Biochemist: This site sets an awkward chemical problem. Oily strand and helix side chains, valines, isoleucines and a tryptophan, lie beside polar groups such as aspartate, asparagine, histidine and serine. A binder has to cover the grease without stranding the polar groups. The target is a putative pre-16S rRNA nuclease from Gammaproteobacteria, perhaps only one domain of it, and the binder is a nanobody.

Target: MIVIGLDFGLKHLGVSVGDTHSCVANPVGSIYSKSNNFFVKLDAIIRQWCPALIVIGMPLNADGTKQPLSGLVTQFGNQCKERYNLNIEYVDERWTTVEAKAQLFAEGGVKKLDKSLIDAASAQIILQQWFDINSRKS
Starting nanobody: QVQLVESGGGLVRPGGSLRLSCAASGSVSNIIYMGWYRQAPGKQRELVARILTLDLTDYADSVKGRFTISRDNAKNAVYLQMNSLKPEDTAVYYCNARILRLRPYDYWGQGTQVTVSS

Computed backbone of the complex, before any changes:
């Protein structure tokens, strides 16, 4: 089944895609919206891939308690569920943005910090974590 | 299932330019991204540039500012404009397409030789 991974932020939505046969997450891009309305471009992505599931990163404090953004993520997930009639799952992302930045700065050339590349990489890491957790149960 | 056809390689002097083209055909509806890899003799194949579904571009640091990737979605084609070419850019360049749901998940062209020499 096709799965979309999302890294939700106030102005940027990181997007990734994968399939449960390969269990490999792939970057798709980043959606910018000053108004926090990502649905214009997200609708097109959902139509293109017809996913069976959306996975969203859940930002948490280091101790596992919720951040202010955590409630907005849940609200966004509920909007996606209602709009697309899809199941929504959440993945703990306490280190995913740090890991994405580290990967972009690592070898393979010293990559410059690019917000859109970071967002896409974060969404890819979120989805890959979901695959890693769920592929072990199979 | 997917076929990739490259063109545009050749011999050029340092500082010159080349434009590579790659067209995809067959089962193209599931392409996630397309891009270019290169392999010099005795080296591993490395990413040069790729363009994602939302037109986000990702370049190797060694080519940033010199190379530009672009896409024509109507033709399922990608292009690599290579400017300010250096001898270290000498390699076989391969078009790549990443495919969701179909095996193999990576499709490759046969490669086109780029040689930068005085």

Structural biologist: Both chains are numbered straight along the sequence, not by an antibody scheme. The structures and the verdicts on binding are all computed; no laboratory measurement supports them.

Biochemist: Then the first round, in CDR3: leucine 102 to arginine. Leu102 has no lasting contact with the target in the starting design. What does the replacement do?

Structural biologist: It comes out level in the prediction, so the starting design remains the working design. Arg102 does find partners: it packs on and hydrogen-bonds to the target's His21, and its backbone bonds with Ser22. Nearby, however, the binder's Leu100 loses its packing on Asp19. That loss may offset the gain, though this is only an inference.

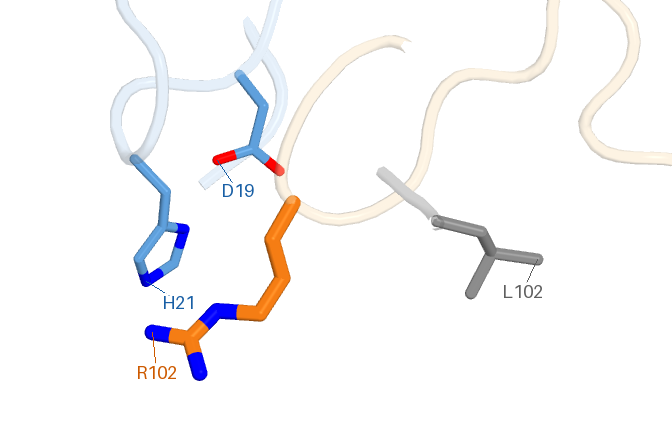
Leucine 102 to arginine, old side chain gray and new one orange, with the target's Asp19 and His21 in blue. Only one of the repeated predictions is pictured each time, with dashes for its possible hydrogen bonds; a bond that most other predictions lack is treated as absent in the text.

Biochemist: Next, also in CDR3: arginine 98 to asparagine. Arg98 hydrogen-bonds to the target's Asn26.

Structural biologist: This one is much less likely to bind, by the model, and it is dropped. The prediction no longer settles on a reliable placement for the nanobody. Asparagine is polar too, but shorter and uncharged, so it probably cannot replace arginine's reach to Asn26.

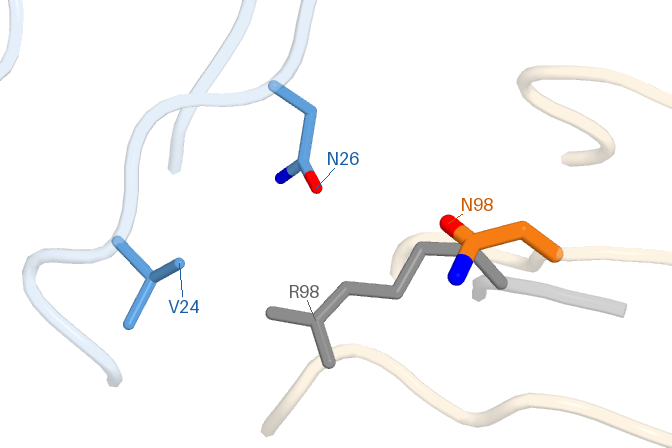
Arginine 98 to asparagine, with the target's Val24 and Asn26.

Biochemist: Further along CDR3, proline 104 to alanine. The proline has no steady contact of its own.

Structural biologist: That replacement is predicted to improve binding, and it is carried forward. In the new model the backbone of Ala104 hydrogen-bonds to the target's Asp19, a contact Pro104 lacks. A likely reason is size: alanine's small side chain lets the loop's backbone come close.

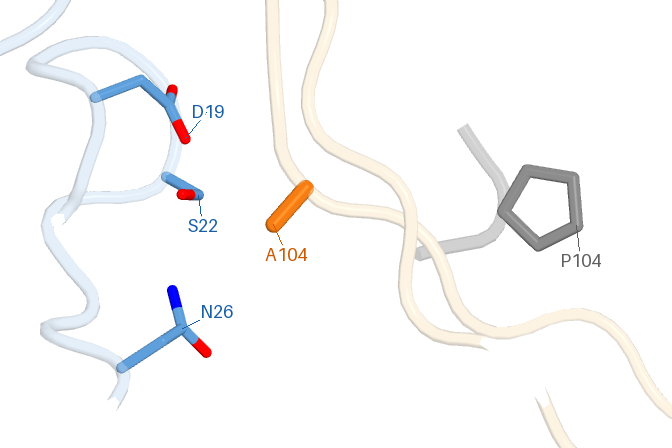
Proline 104 to alanine, with the target's Asp19, Ser22 and Asn26.

Biochemist: Now CDR2, with Ala104 in place: leucine 52 to glutamine. Leu52 packs on the target's Pro27 and Val28.

Structural biologist: It falls far behind in the prediction, and the working design keeps its leucine. No trustworthy pose survives. Glutamine is similar in length but polar, so it presumably pays a price for sitting against proline and valine.

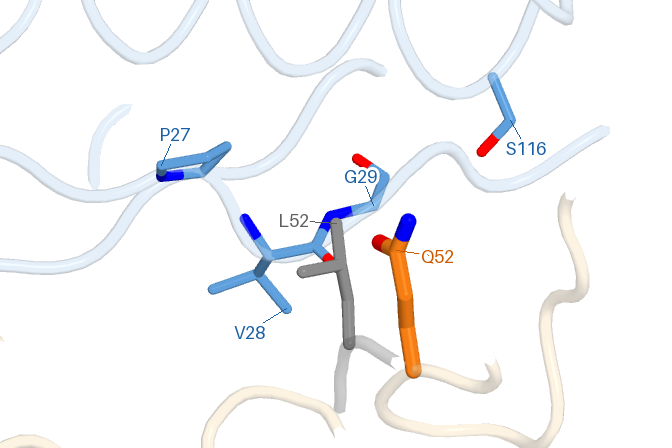
Leucine 52 to glutamine, with the target's Pro27, Val28, Gly29 and Ser116.

Biochemist: In CDR1, asparagine 30 to glycine. Asn30 rests against the target's Trp49.

Structural biologist: The model sees no real difference, and the asparagine stays. Glycine has no side chain to lay on the tryptophan, so the contact shrinks to a graze. Since the ranking hardly moves, that packing seems to matter little here.

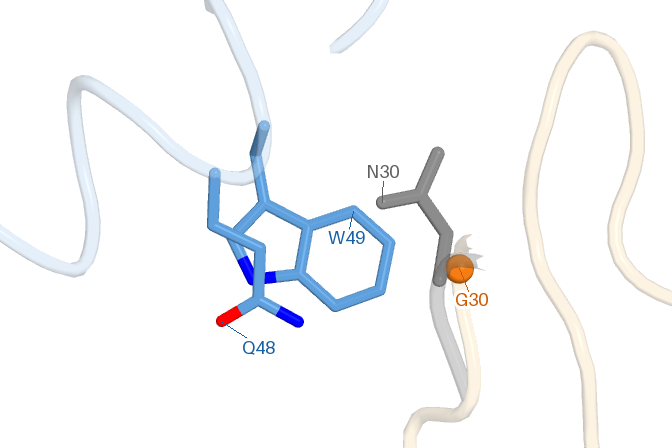
Asparagine 30 to glycine, with the target's Gln48 and Trp49.

Biochemist: Arginine 101 to tyrosine, in CDR3, trades a charge for an aromatic ring.

Structural biologist: Binding is predicted to be about the same, so Arg101 remains. In the working design it only skims the target's Ile2, and Tyr101 does no more. With so little contact either way, the change of chemistry has little to act on.

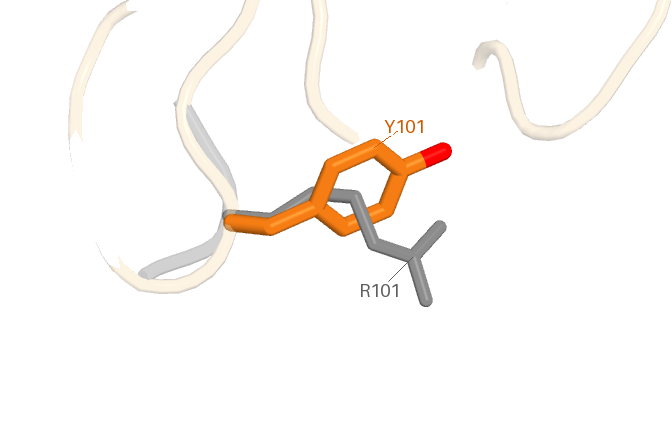
Arginine 101 to tyrosine, with no target residue near enough to be drawn.

Biochemist: Back to position 104, this time alanine 104 to arginine. Could a positive charge suit the nearby Asp19?

Structural biologist: The replacement is predicted to impair binding, and Ala104 stays. Arg104 makes no steady contact, and the backbone hydrogen bond to Asp19 disappears. New contacts elsewhere, including the binder's Tyr33 on Pro27 and Tyr105 on Ser22, don't make up for it. Bulk is the probable trouble, which fits the earlier result with proline.

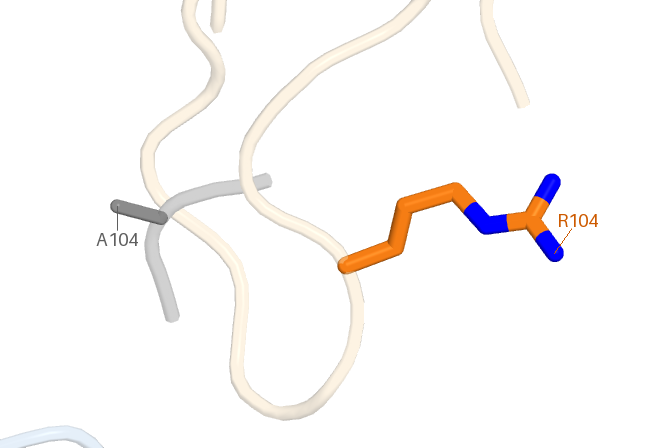
Alanine 104 to arginine, with no target residue near enough to be drawn.

Biochemist: Leucine 102 to tyrosine, then. In the present working design Leu102 lightly brushes the target's Asp19 and His21.

Structural biologist: It ranks level with the working design, which is left alone. Tyr102 brushes the same two residues just as lightly. The ring adds size and a hydroxyl, but apparently neither is put to use.

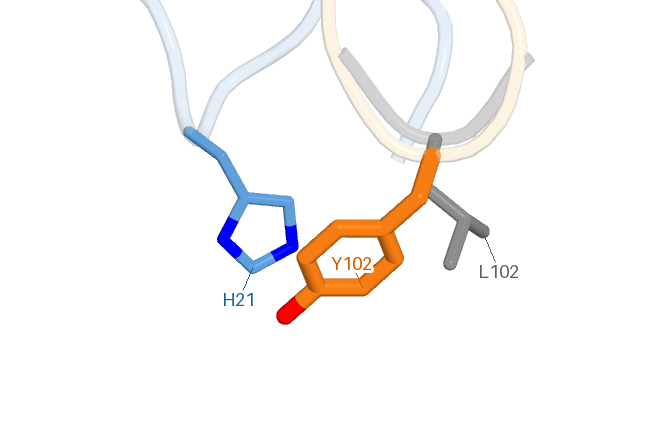
Leucine 102 to tyrosine, with the target's His21.

Biochemist: In CDR2, leucine 56 to threonine. Leu56 packs on the target's Ser116 and Leu117.

Structural biologist: The threonine version is more likely to bind, by the model, and becomes the working design. Thr56 still packs on both residues and adds a hydrogen bond to Ser116. A side chain that is part oily, part polar plausibly suits a leucine beside a serine. The neighbouring Thr53 also gains a backbone-to-backbone hydrogen bond with the target's Val28.

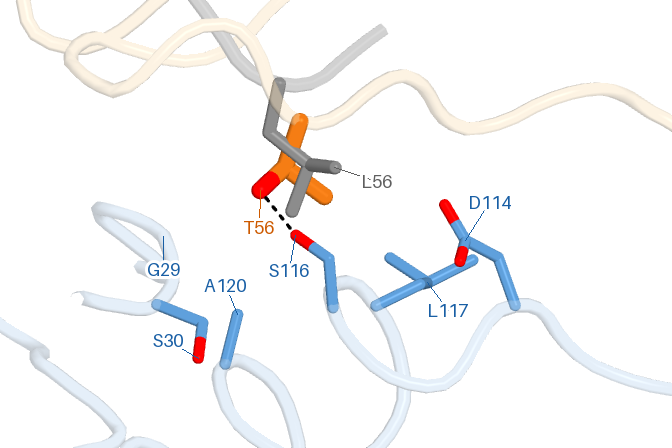
Leucine 56 to threonine, with the target's Gly29, Ser30, Asp114, Ser116, Leu117 and Ala120.

Biochemist: A double replacement: valine 28 to threonine in CDR1, together with leucine 102 to arginine in CDR3.

Structural biologist: The pair comes out neither ahead nor behind in the prediction, and neither change is kept. The binder's residue 28 has no steady target contact as valine or as threonine. Arg102 only grazes Asp19 and His21, as the leucine does.

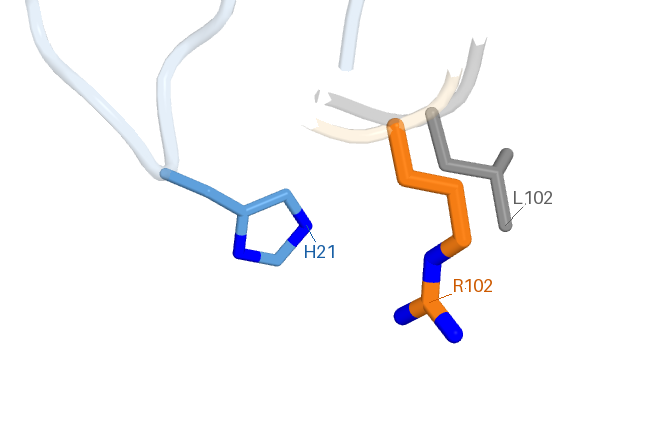
Leucine 102 to arginine, from the paired replacement, with the target's His21.

Biochemist: And leucine 102 to arginine alone, on this same working design?

Structural biologist: Again there is no meaningful change, and Leu102 stays. The hydrogen bond to His21 modelled in the starting design does not return; only slight touches on Asp19 and His21 remain. The charge seems to gain no firm partner.

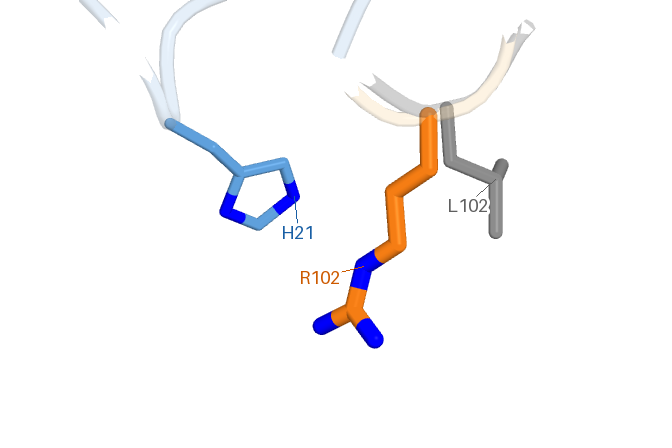
Leucine 102 to arginine as a single replacement, with the target's His21.

Biochemist: Leucine 102 to isoleucine keeps the side chain oily and changes its shape.

Structural biologist: The prediction is flat once more, so nothing is carried forward. Ile102 makes the same faint contacts with Asp19 and His21. An oily side chain held this loosely probably has little to bury.

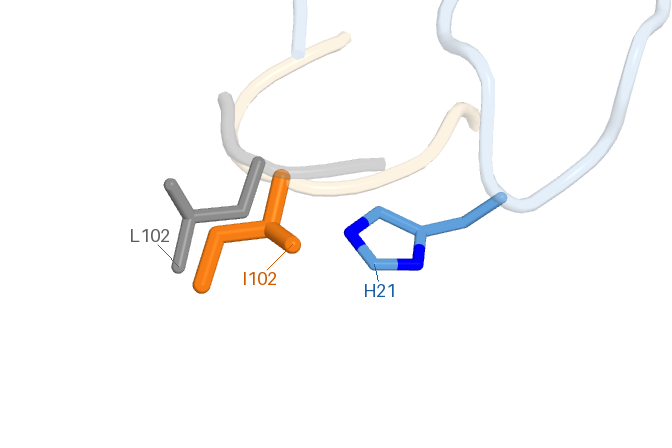
Leucine 102 to isoleucine, with the target's His21.

Biochemist: Leucine 54 to asparagine, in the middle of CDR2. Leu54 packs on the target's Val15, Val28, Gly29, Ser30, Ile31 and Ile45, and its backbone pairs with that of Val28.

Structural biologist: Binding is predicted to be badly impaired, and the leucine stays. The model loses any dependable pose. Asparagine is smaller and polar, a poor match, one infers, for a pocket lined with valines and isoleucines.

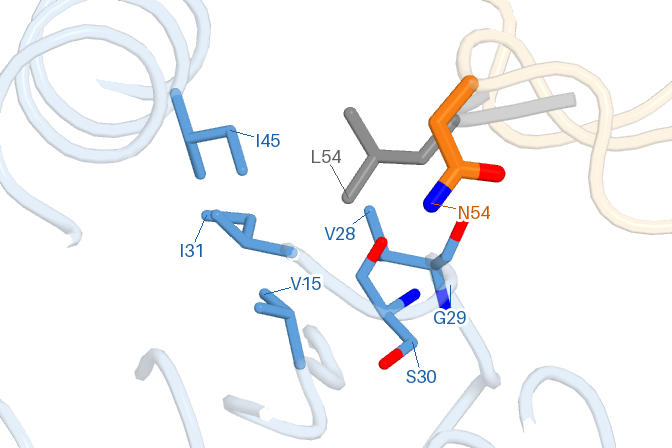
Leucine 54 to asparagine, with the target's Val15, Val28, Gly29, Ser30, Ile31 and Ile45.

Biochemist: Arginine 50 to leucine, at the start of CDR2. Arg50 scarcely reaches the target's Pro27.

Structural biologist: Even so, the leucine version is much less likely to bind, by the model, and is rejected. Leu50 has no steady contact, but so faint a touch was lost that the contacts don't explain the size of the drop.

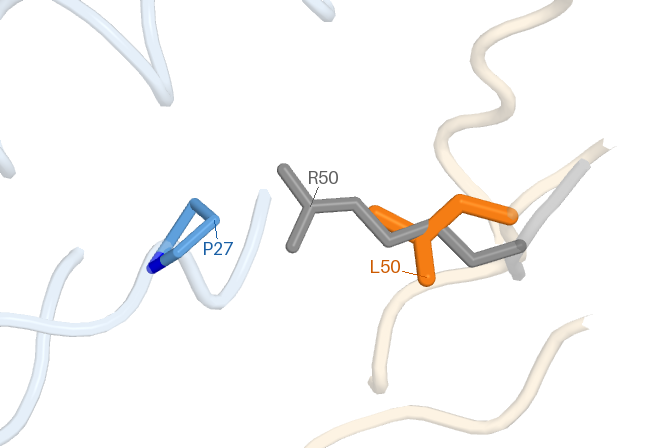
Arginine 50 to leucine, with the target's Pro27.

Biochemist: Another pair: valine 28 to threonine in CDR1, with threonine 53 to tryptophan in CDR2. Thr53 packs on the target's Val28 and pairs with its backbone.

Structural biologist: Together they come out ahead in the prediction, and both are carried forward. Trp53 keeps the contacts with Val28 and spreads onto Ala44, Ile45 and Gln48; its broad aromatic surface plausibly covers more of the helix. Thr28 still touches nothing steadily. Ala104's backbone also gains a hydrogen bond to Ser22. No round tests either replacement alone, so the credit stays shared.

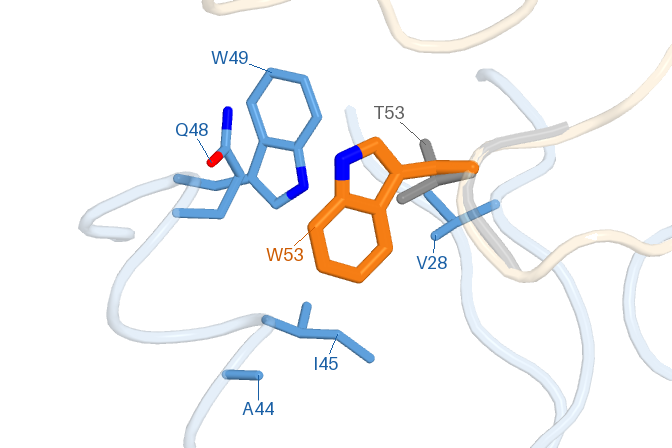
Threonine 53 to tryptophan, with the target's Val28, Ala44, Ile45, Gln48 and Trp49.

Biochemist: On that design, leucine 102 to glutamine?

Structural biologist: It is as likely to bind as the working design, by the model, so Leu102 stays. Gln102 gives the same glancing touch to Asp19 and His21, and its polarity seems to find no firm partner.

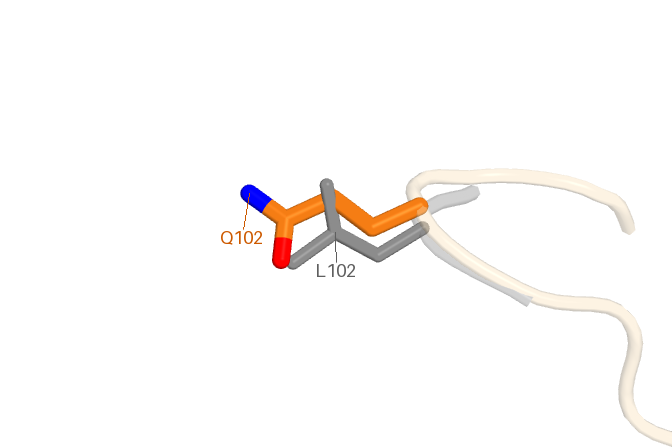
Leucine 102 to glutamine, with no target residue near enough to be drawn.

Biochemist: So which design finishes as the best?

Structural biologist: The one carrying Thr28, Trp53, Thr56 and Ala104. It is predicted to be far more likely to bind than the starting design, with a confidently modelled interface.

Final design: QVQLVESGGGLVRPGGSLRLSCAASGSTSNIIYMGWYRQAPGKQRELVARILWLDTTDYADSVKGRFTISRDNAKNAVYLQMNSLKPEDTAVYYCNARILRLRAYDYWGQGTQVTVSS

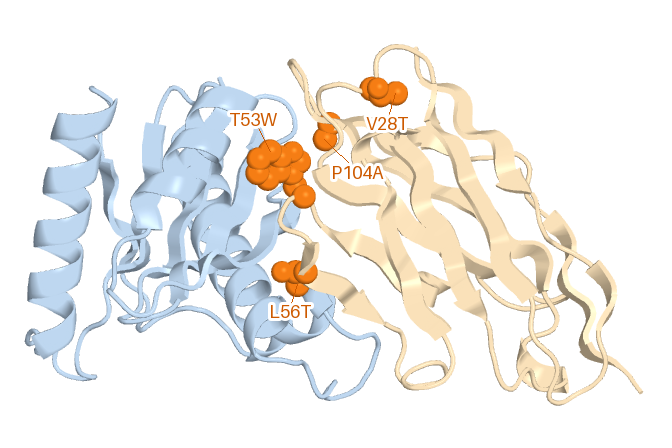
The whole final complex, target pale blue and binder pale orange, with the side chains that differ from the start as orange spheres.

Biochemist: What, then, does this target want from a binder?

Structural biologist: The predictions favor an oily CDR2 core: leucine at 52 and 54, against the target's Pro27, Val28 and Ile45, with polar replacements avoided. Beside it, threonine at 56 suits Ser116 and Leu117 better than leucine does. A broad aromatic at 53 looks favorable over Val28 and the helix, though it was only tried alongside Thr28.

In CDR3, keep arginine at 98 for Asn26, and a small residue at 104 so the backbone can meet Asp19 and Ser22; proline and arginine both do worse there. Keep Arg50 too, although its role is unexplained. Ile32 and Leu100 pack around Val17 and Trp49 in the final model, but no replacement tests them. Positions 30, 101 and 102 tolerate what was tried, so they offer freedom more than gain.